User: The target is a helix-turn-helix type 11 domain-containing protein from Chloroflexota.

Target sequence: MGRRPSQGRLDKYEEIIPEHPDTIRPSQIAQFLQVSRSTVQRDLPALEEQGTLLIEDNRGLLSLFRRRG

Starting antibody Fv, numbered sequentially along each chain: VH: QVQLVQSGAEVKKPGASVKVSCKASGYTSTGPLMNWVRQAPGQGLEWIGWIHRGVDLTKYNEKFKGRVTMTRDTSISTAYMELSRLRSDDTAVYYCATIVRTGPERHSYWGQGTLVTVSS VL: DIQMTQSPSSLSASVGDRVTITCKASQNVYEYLAWFQQKPGKAPKALIYSASSLLSGVPSRFSGSGSGTDFTLTISSLQPEDFATYYCQQRPGGTRTFGQGTKLEIK

This is the structural model for those sequences.
């Protein structure tokens, strides 16, 4: 059972992840947030749970899919 | 409210360089990408490139690759676009622009434009 | 390079008219097409992203449709403040290309 990431960190993902079709590497996100790459990967489910829809391409690059209200 | 304030007009000779600044104020956050777009007198819009707000990630229009450099200084919320080896056909108004995301909302913000005149 | 061709290059219309502007891409751009408005002497602003999604504060008389290579911007009932130049822009692959613009003038 993993620890839920802080809301402050979750909010920063939406600040830095560009909208599809523009992409960003998980390692670049990790650098910006000053966390490990594995922490970024563990945060992704929490982002999706709160309604932040993400697209991961076949190279593992991330983009924000349009938010649904 | 986000406001994008650009540096003042510039007059340059062919072969020179110009560096235009774009300061975000009035709000603590811009969107993830700062775009640069230019418009020659009486002409349409031309995309130059974008720079990411926080990581070393840029994308340039191939037309300008090798002549354009985009940088930022996050401590003063300012993005920069530098264009080198200027020619007369680089005369244009240069804009910075971003889309700020607030929940499901998207808001378009553009700087006021910076006229760069390249003449001999 | 993906080229974007707008039609018409200019048109005249009256307040209350329904106006349709088209944009054709030289290659498939999926839904990654934006529309911009620029009034004389002013910076542009985005109206629509992802072919059909309105930016905040954009009046509902504006709508966008299309996917692939053929896109349409529609103004359902033209207002005096809508006289402007309109640009489409493709976004796939992280690069961006504007169409040449469509100038909408008062009749």
């Amino acid at each position: 059972m993993g620890r839920r990431p802080s809301q402050g960190r979750l909010d920063k993902y939406e600040e830095i992840i560009p909208e599809h079709p523009d992409t960003i590497r998980p390692s670049q996100i990790a650098q910006f947030l000053q966390v490990s790459r594995s922490t970024v990967q563990r945060d992704l489910p929490a982002l999706e749970e709160q309604g932040t829809l993400l697209i991961e391409d076949n190279r593992g690059l991330l983009s924000l899919f349009r938010r649904r209200g | 409210q986000v406001q994008l304030v650009q540096s003042g007009a510039e007059v340059k000779k062919p072969g020179a360089s110009v560096k235009v600044s774009c300061k975000a104020s009035g709000y603590t956050s811009t969107g993830p990408l700062m775009n640069w777009v230019r418009q020659a007198p009486g002409q349409g819009l031309e995309w130059i490139g974008w720079i990411h707000r926080g990581v070393d990630l840029t994308k340039y229009n191939e037309k300008f690759k090798g002549r354009v450099t985009m940088t930022r200084d996050t401590s003063i919320s300012t993005a920069y676009m530098e264009l080198s080896r200027l020619r007369s056909d680089d005369t244009a108004v240069y804009y910075c622009a971003t889309i700020v995301r607030t929940g499901p909302e998207r808001h378009s913000y553009w700087g006021q434009g910076t006229l760069v005149t390249v003449s001999s | 390079d993906i080229q974007m061709t707008q039609s018409p290059s200019s048109l005249s219309a009256s307040v209350g008219d329904r106006v349709t502007i088209t944009c054709k891409a030289s290659q498939n751009v999926y839904e990654y097409l934006a529309w911009f408005q620029q009034k004389p002497g002013k910076a542009p602003k985005a109206l629509i992203y992802s072919a059909s999604s309105l930016l905040s504060g954009v009046p509902s008389r504006f709508s966008g449709s299309g996917s692939g290579t053929d896109f349409t911007l529609t103004i359902s009932s033209l207002q005096p403040e809508d006289f402007a130049t309109y640009y489409c822009q493709q976004r796939p692959g992280g690069t961006r290309t504007f169409g040449q613009g469509t100038k909408l003038e008062i009749k």

Reply: The structures and binding effects that follow, however plausible, are computed rather than measured.

User: Is heavy-chain E105Y likely to reinforce the interaction?

Reply: No, it is likely left as is. Neither glutamate nor tyrosine at this CDR-H3 position makes lasting contact with the target. The starting design stays.

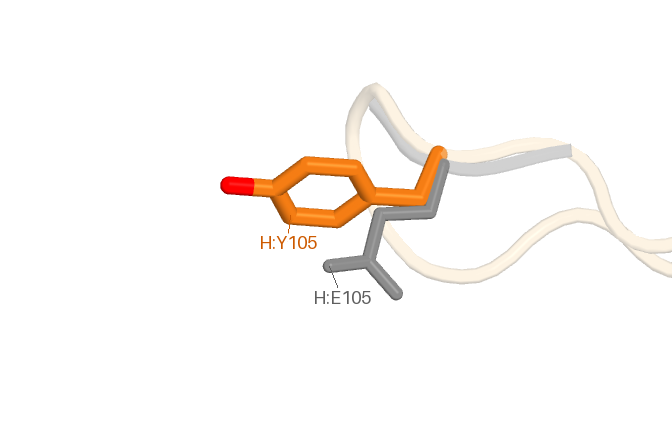
Heavy-chain E105Y, with no target residue near enough to draw; close-ups show old side chains in gray, new ones in orange and target residues in blue. Dashes in these pictures mark polar contacts in a single prediction; the discussion ignores those that don't recur across predictions.

User: Good or bad for binding: heavy-chain R53K + D56S?

Reply: Neither, by prediction. In CDR-H2, K53 keeps arginine's contact with target E15 and adds a salt bridge, while S56 turns a faint contact with target Q28 into a backbone hydrogen bond. Exposed polar bonds may barely repay the water they displace. Neither change is kept.

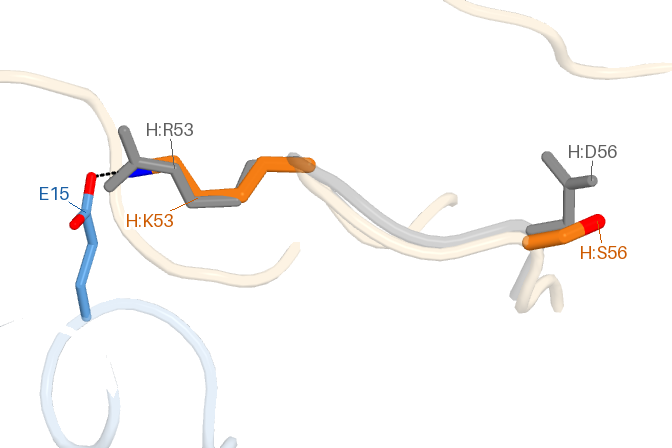
Heavy-chain R53K + D56S, with target E15.

User: Claim: light-chain R96Q and the best design so far bind about equally. True or false?

Reply: False; the variant is predicted to bind worse and is dropped. R96 in CDR-L3 forms a salt bridge with target D22, which neutral glutamine cannot do. The variant cannot be placed reliably on the target, suggesting that this charge pair anchors the complex.

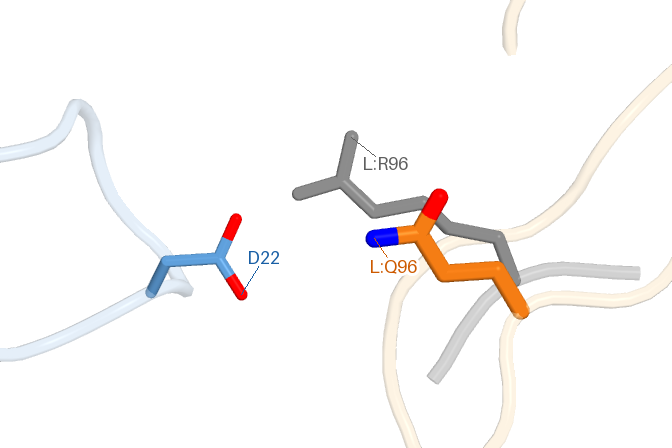
Light-chain R96Q, with target D22.

User: Does heavy-chain P32E + R101E cost us anything?

Reply: Yes, predicted binding is lost, so both are discarded. P32 in CDR-H1 rests against target I16, I17 and P18. R101 in CDR-H3 hydrogen-bonds to the backbone of target E14 and I17 and touches E19 and L64. The variant's placement is uncertain. Glutamates plausibly suit neither a nonpolar patch nor acidic neighbours, but either change could be responsible.

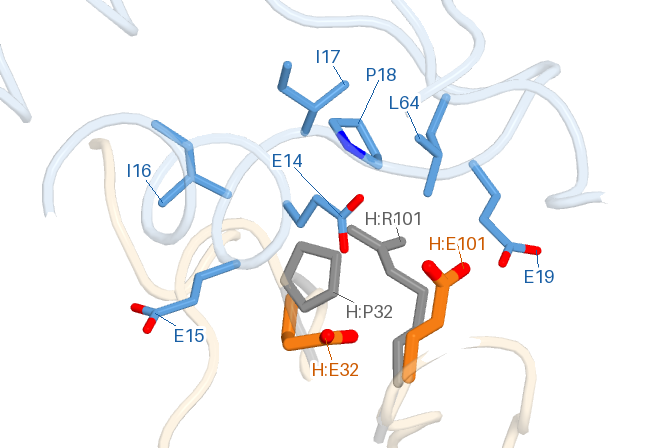
Heavy-chain P32E + R101E laid onto the earlier design's pose, with target E14 through E19 and L64.

User: Would swapping in heavy-chain W50L improve our hit?

Reply: No, it is a predicted setback, and W50 stays. This CDR-H2 tryptophan only grazes target D22, yet leucine leaves no dependable binding pose. The large ring may support the surrounding loops.

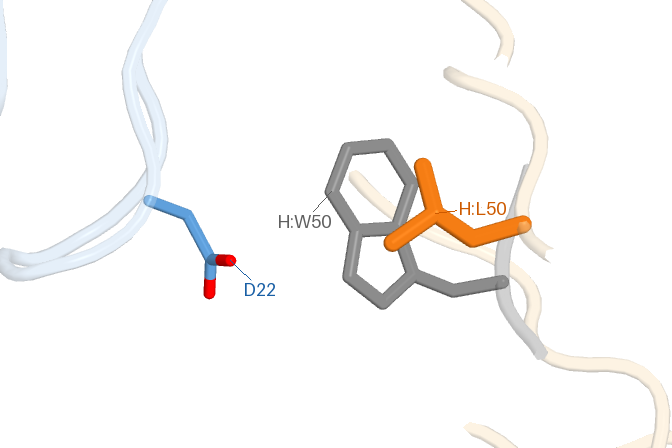
Heavy-chain W50L, with target D22.

User: Is heavy-chain W50Y + G103F likely to strengthen the interaction?

Reply: No, likely unchanged, so neither is adopted. Y50 contacts and hydrogen-bonds to target D22. In CDR-H3, F103 reaches target R66 where glycine had no stable contact, but light-chain Y49 loses its own contact with R66. Compared with leucine, tyrosine suggests that an aromatic ring is what position 50 needs.

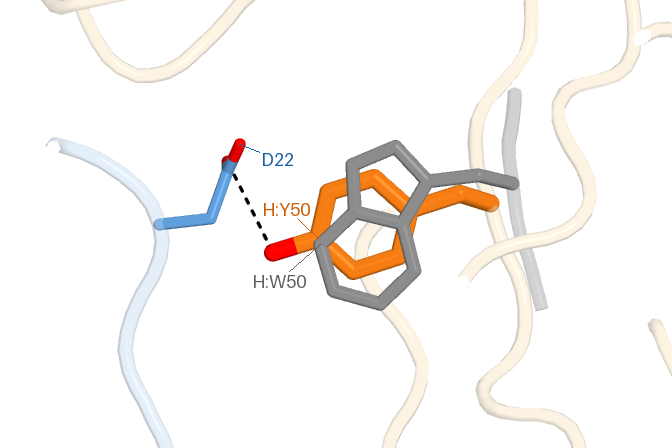
Heavy-chain W50Y, with target D22.

User: Good or bad: heavy-chain R101T + light-chain Y32H?

Reply: Good, in the prediction, and this becomes the best design so far. T101 gives up arginine's backbone bonds, instead hydrogen-bonding to target E19 and R67 and lying against R67. In CDR-L1, H32 keeps tyrosine's hydrogen bond to target H20 and its contacts with H20 and P21. Light-chain Y49 loses target R66. A small, neutral residue may fit well between opposite charges, though neither change is isolated.

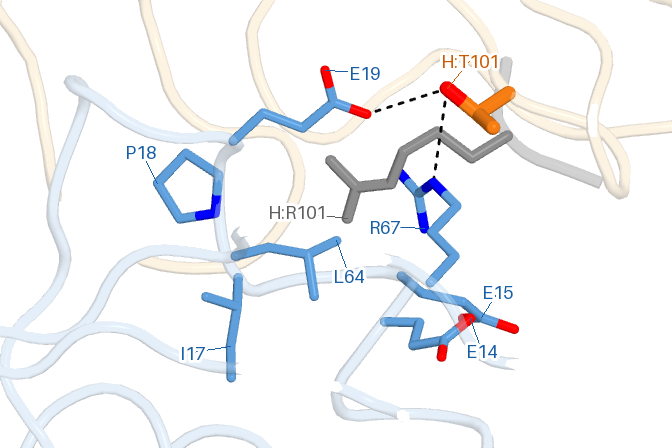
Heavy-chain R101T, with target residues including E14, I17, E19 and R67.

User: Claim: heavy-chain D56N + T101L binds about as well as the best design so far. True or false?

Reply: True, as modelled, and neither is kept. N56 skims target Q28, as aspartate does. L101 trades threonine's hydrogen bonds and R67 contact for packing against target E19. Heavy-chain L57 also loses target I24, and heavy-chain R106 its salt bridge to E19. Threonine's hydrogen bonds therefore seem dispensable.

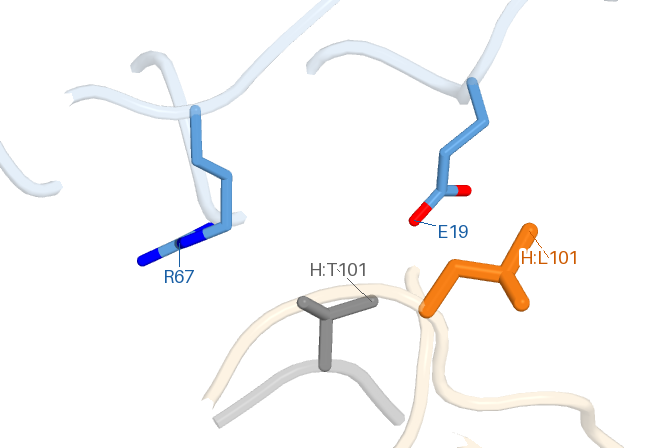
Heavy-chain T101L, with target E19 and R67.

User: Does heavy-chain R53L + light-chain H32Y cost any binding?

Reply: Yes, binding is predicted to fall, and the pair is rejected. Beforehand, R53 only brushes target E15, while H32 engages target H20 and P21; afterwards, no trustworthy pose emerges. Tyrosine made those same contacts earlier, so losing the positive charge near E15 is the likelier, though unproven, cause.

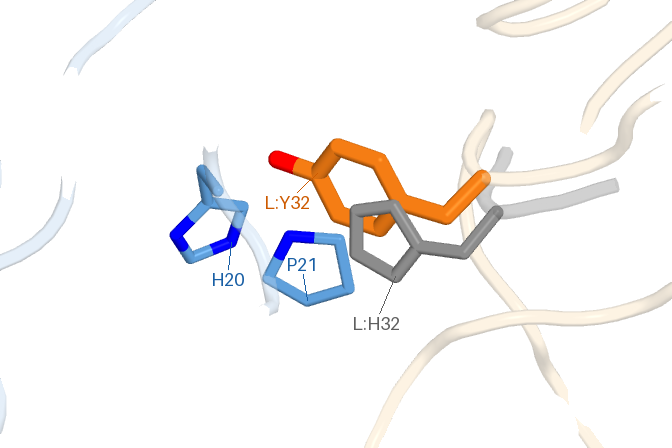
Light-chain H32Y, with target H20 and P21.

User: Would switching to light-chain G94H improve our hit?

Reply: No, it is a large predicted setback, and glycine stays. G94 in CDR-L3 sits at the edge of target D22, and with histidine the complex is poorly defined. The ring may crowd that spot or disturb a turn that needs glycine.

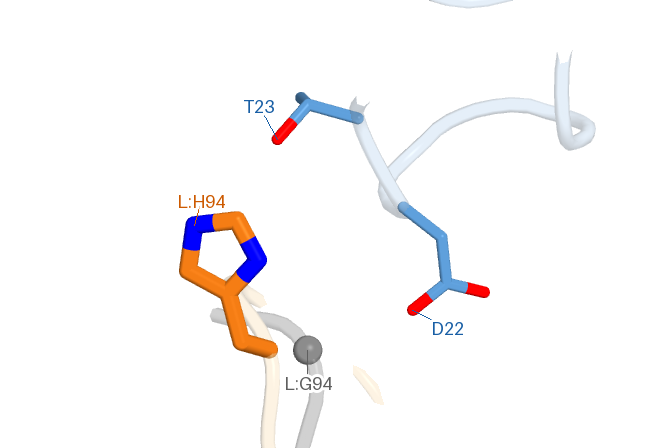
Light-chain G94H, with target D22 and T23.

User: Is heavy-chain G54F + G103L likely to reinforce the interaction?

Reply: Yes, likely reinforced, and both carry forward. In CDR-H2, G54 hardly reaches target F32, whereas F54 lies against E15, I16 and F32. L103 replaces a slight touch on target R67 with packing against R66. Heavy-chain H52 loses target I24, V55 loses Q28, and T101 loses its hydrogen bond to R67. Covering the largely nonpolar helical patch plausibly outweighs these losses, although the two changes share the credit.

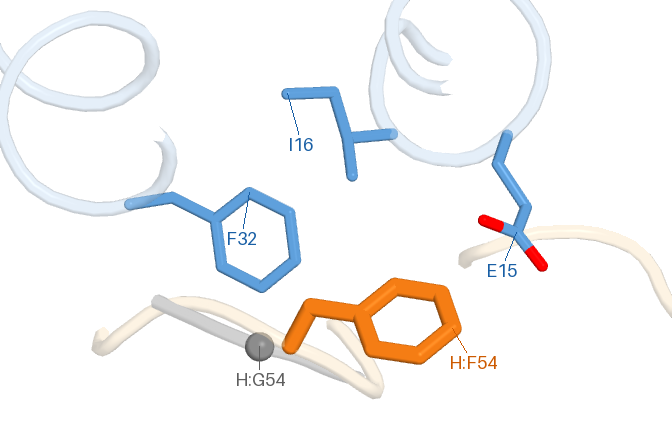
Heavy-chain G54F, with target E15, I16 and F32.

User: Good or bad for binding: light-chain P92Q?

Reply: Good, by prediction, and it is kept. Proline and glutamine at this CDR-L3 position both make only glancing contact with target P21, so the contacts do not explain the gain. Removing proline may let the loop settle more comfortably.

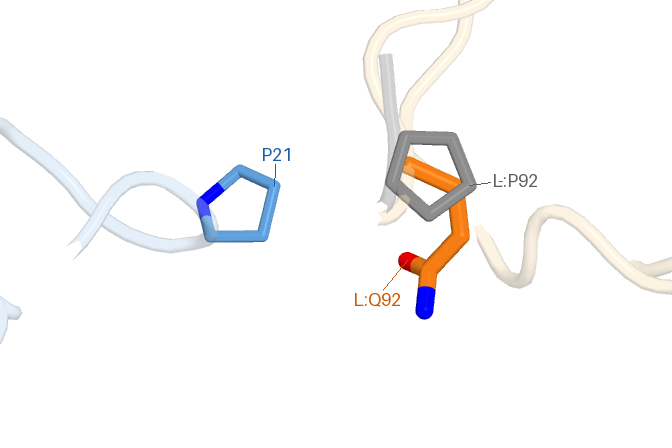
Light-chain P92Q, with target P21.

User: Claim: heavy-chain H52L + light-chain R96N ties with the best design so far. True or false?

Reply: False; it is predicted to bind far worse and is dropped. H52 in CDR-H2 touches target I16 and hydrogen-bonds to its backbone, while R96 pairs with target D22. Leucine cannot make that side-chain bond, asparagine lacks the charge, and no reliable pose remains. The loss echoes R96Q, leaving H52L's share unknown.

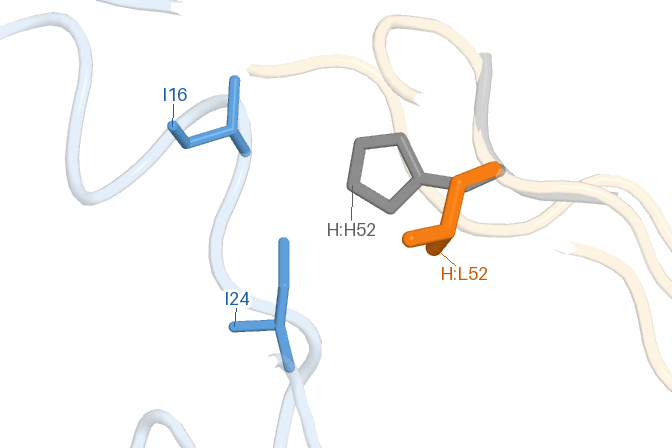
Heavy-chain H52L laid onto the earlier design's pose, with target I16 and I24.

User: Does light-chain H32Y alone cost us anything?

Reply: No, it gains predicted binding and is adopted. By now H32 contacts only target P21. Tyrosine keeps that contact and restores packing and a hydrogen bond to target H20, perhaps through its longer reach. Light-chain R91 also gains a bond to H20's backbone. Although the backgrounds differ, this points to R101T for the earlier paired gain and R53L for the earlier paired loss.

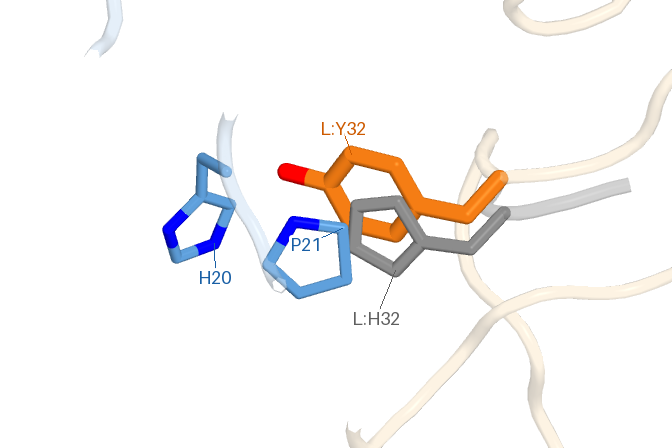
Light-chain H32Y, with target H20 and P21.

User: Would swapping in heavy-chain G31R improve our hit?

Reply: No, it is a major predicted setback, so G31 stays. This CDR-H1 glycine has no persistent target contact. Arginine adds packing and a salt bridge with target E19, while heavy-chain T101 loses target R67. That trade hardly explains so large a drop; the loop may need glycine's flexibility or small size.

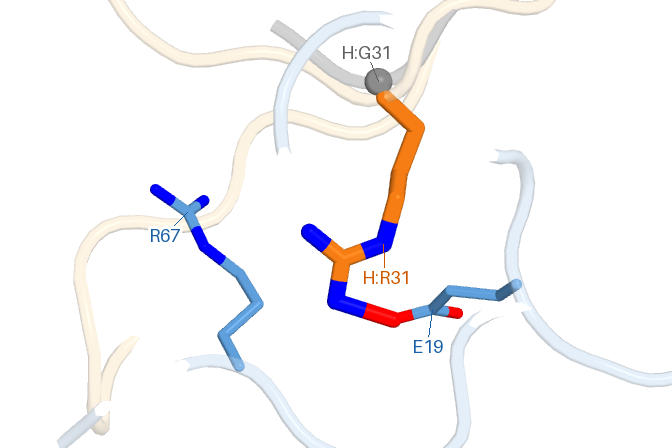
Heavy-chain G31R, with target E19 and R67.

User: Is heavy-chain G31L + light-chain G94A likely to strengthen the interaction?

Reply: No, likely badly undermined, and neither is kept. G31 has no regular target contact and G94 only grazes target D22, yet the variant has no convincing pose. Each glycine has already fared poorly when replaced alone, so either or both may be needed for loop shape.

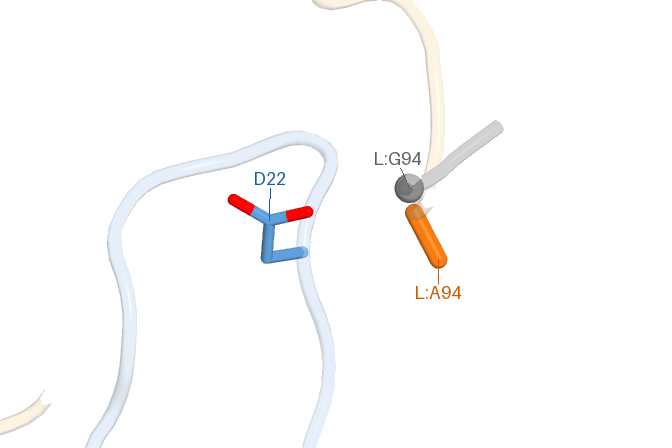
Light-chain G94A laid onto the earlier design's pose, with target D22.

User: Which design is best overall?

Reply: The one carrying heavy-chain G54F + R101T + G103L and light-chain P92Q, with light-chain Y32 restored. It is predicted to bind far better than the start, with a confidently modelled interface.

Final sequence: VH: QVQLVQSGAEVKKPGASVKVSCKASGYTSTGPLMNWVRQAPGQGLEWIGWIHRFVDLTKYNEKFKGRVTMTRDTSISTAYMELSRLRSDDTAVYYCATIVTTLPERHSYWGQGTLVTVSS VL: DIQMTQSPSSLSASVGDRVTITCKASQNVYEYLAWFQQKPGKAPKALIYSASSLLSGVPSRFSGSGSGTDFTLTISSLQPEDFATYYCQQRQGGTRTFGQGTKLEIK

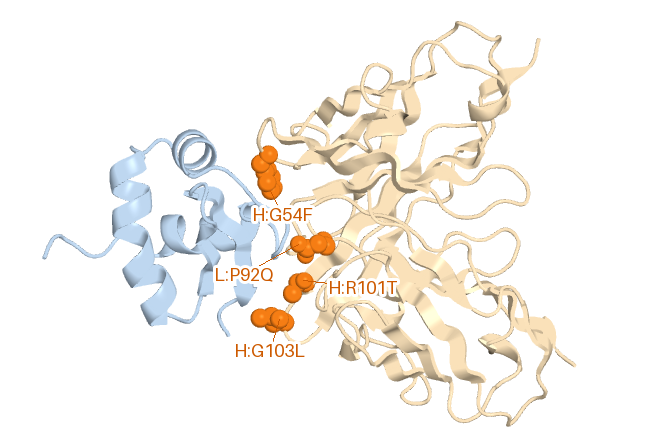
The whole final complex, with the target pale blue, the binder pale orange and side chains that differ from the start as orange spheres.

User: What does this target want from a binder?

Reply: The predictions favor nonpolar cover for target I16, P18, I24 and F32, supplied by heavy-chain P32, L33, F54, V55 and L57, with heavy-chain H52 bonding to I16's backbone. They favor positive partners for the acidic loop residues: light-chain R96 and R91 at target D22, and heavy-chain R106 at target E19. Light-chain Y32 suits target H20 and P21, while uncharged heavy-chain T101 and L103 end up against target R67.

Nearby, they favor an aromatic residue at heavy-chain 50, probably a positive one at heavy-chain 53, and glutamine over proline at light-chain 92. They disfavor neutralizing light-chain R96, placing glutamates at heavy-chain 32 and 101 together, and replacing heavy-chain G31 or light-chain G94, even when the replacement offers a new salt bridge.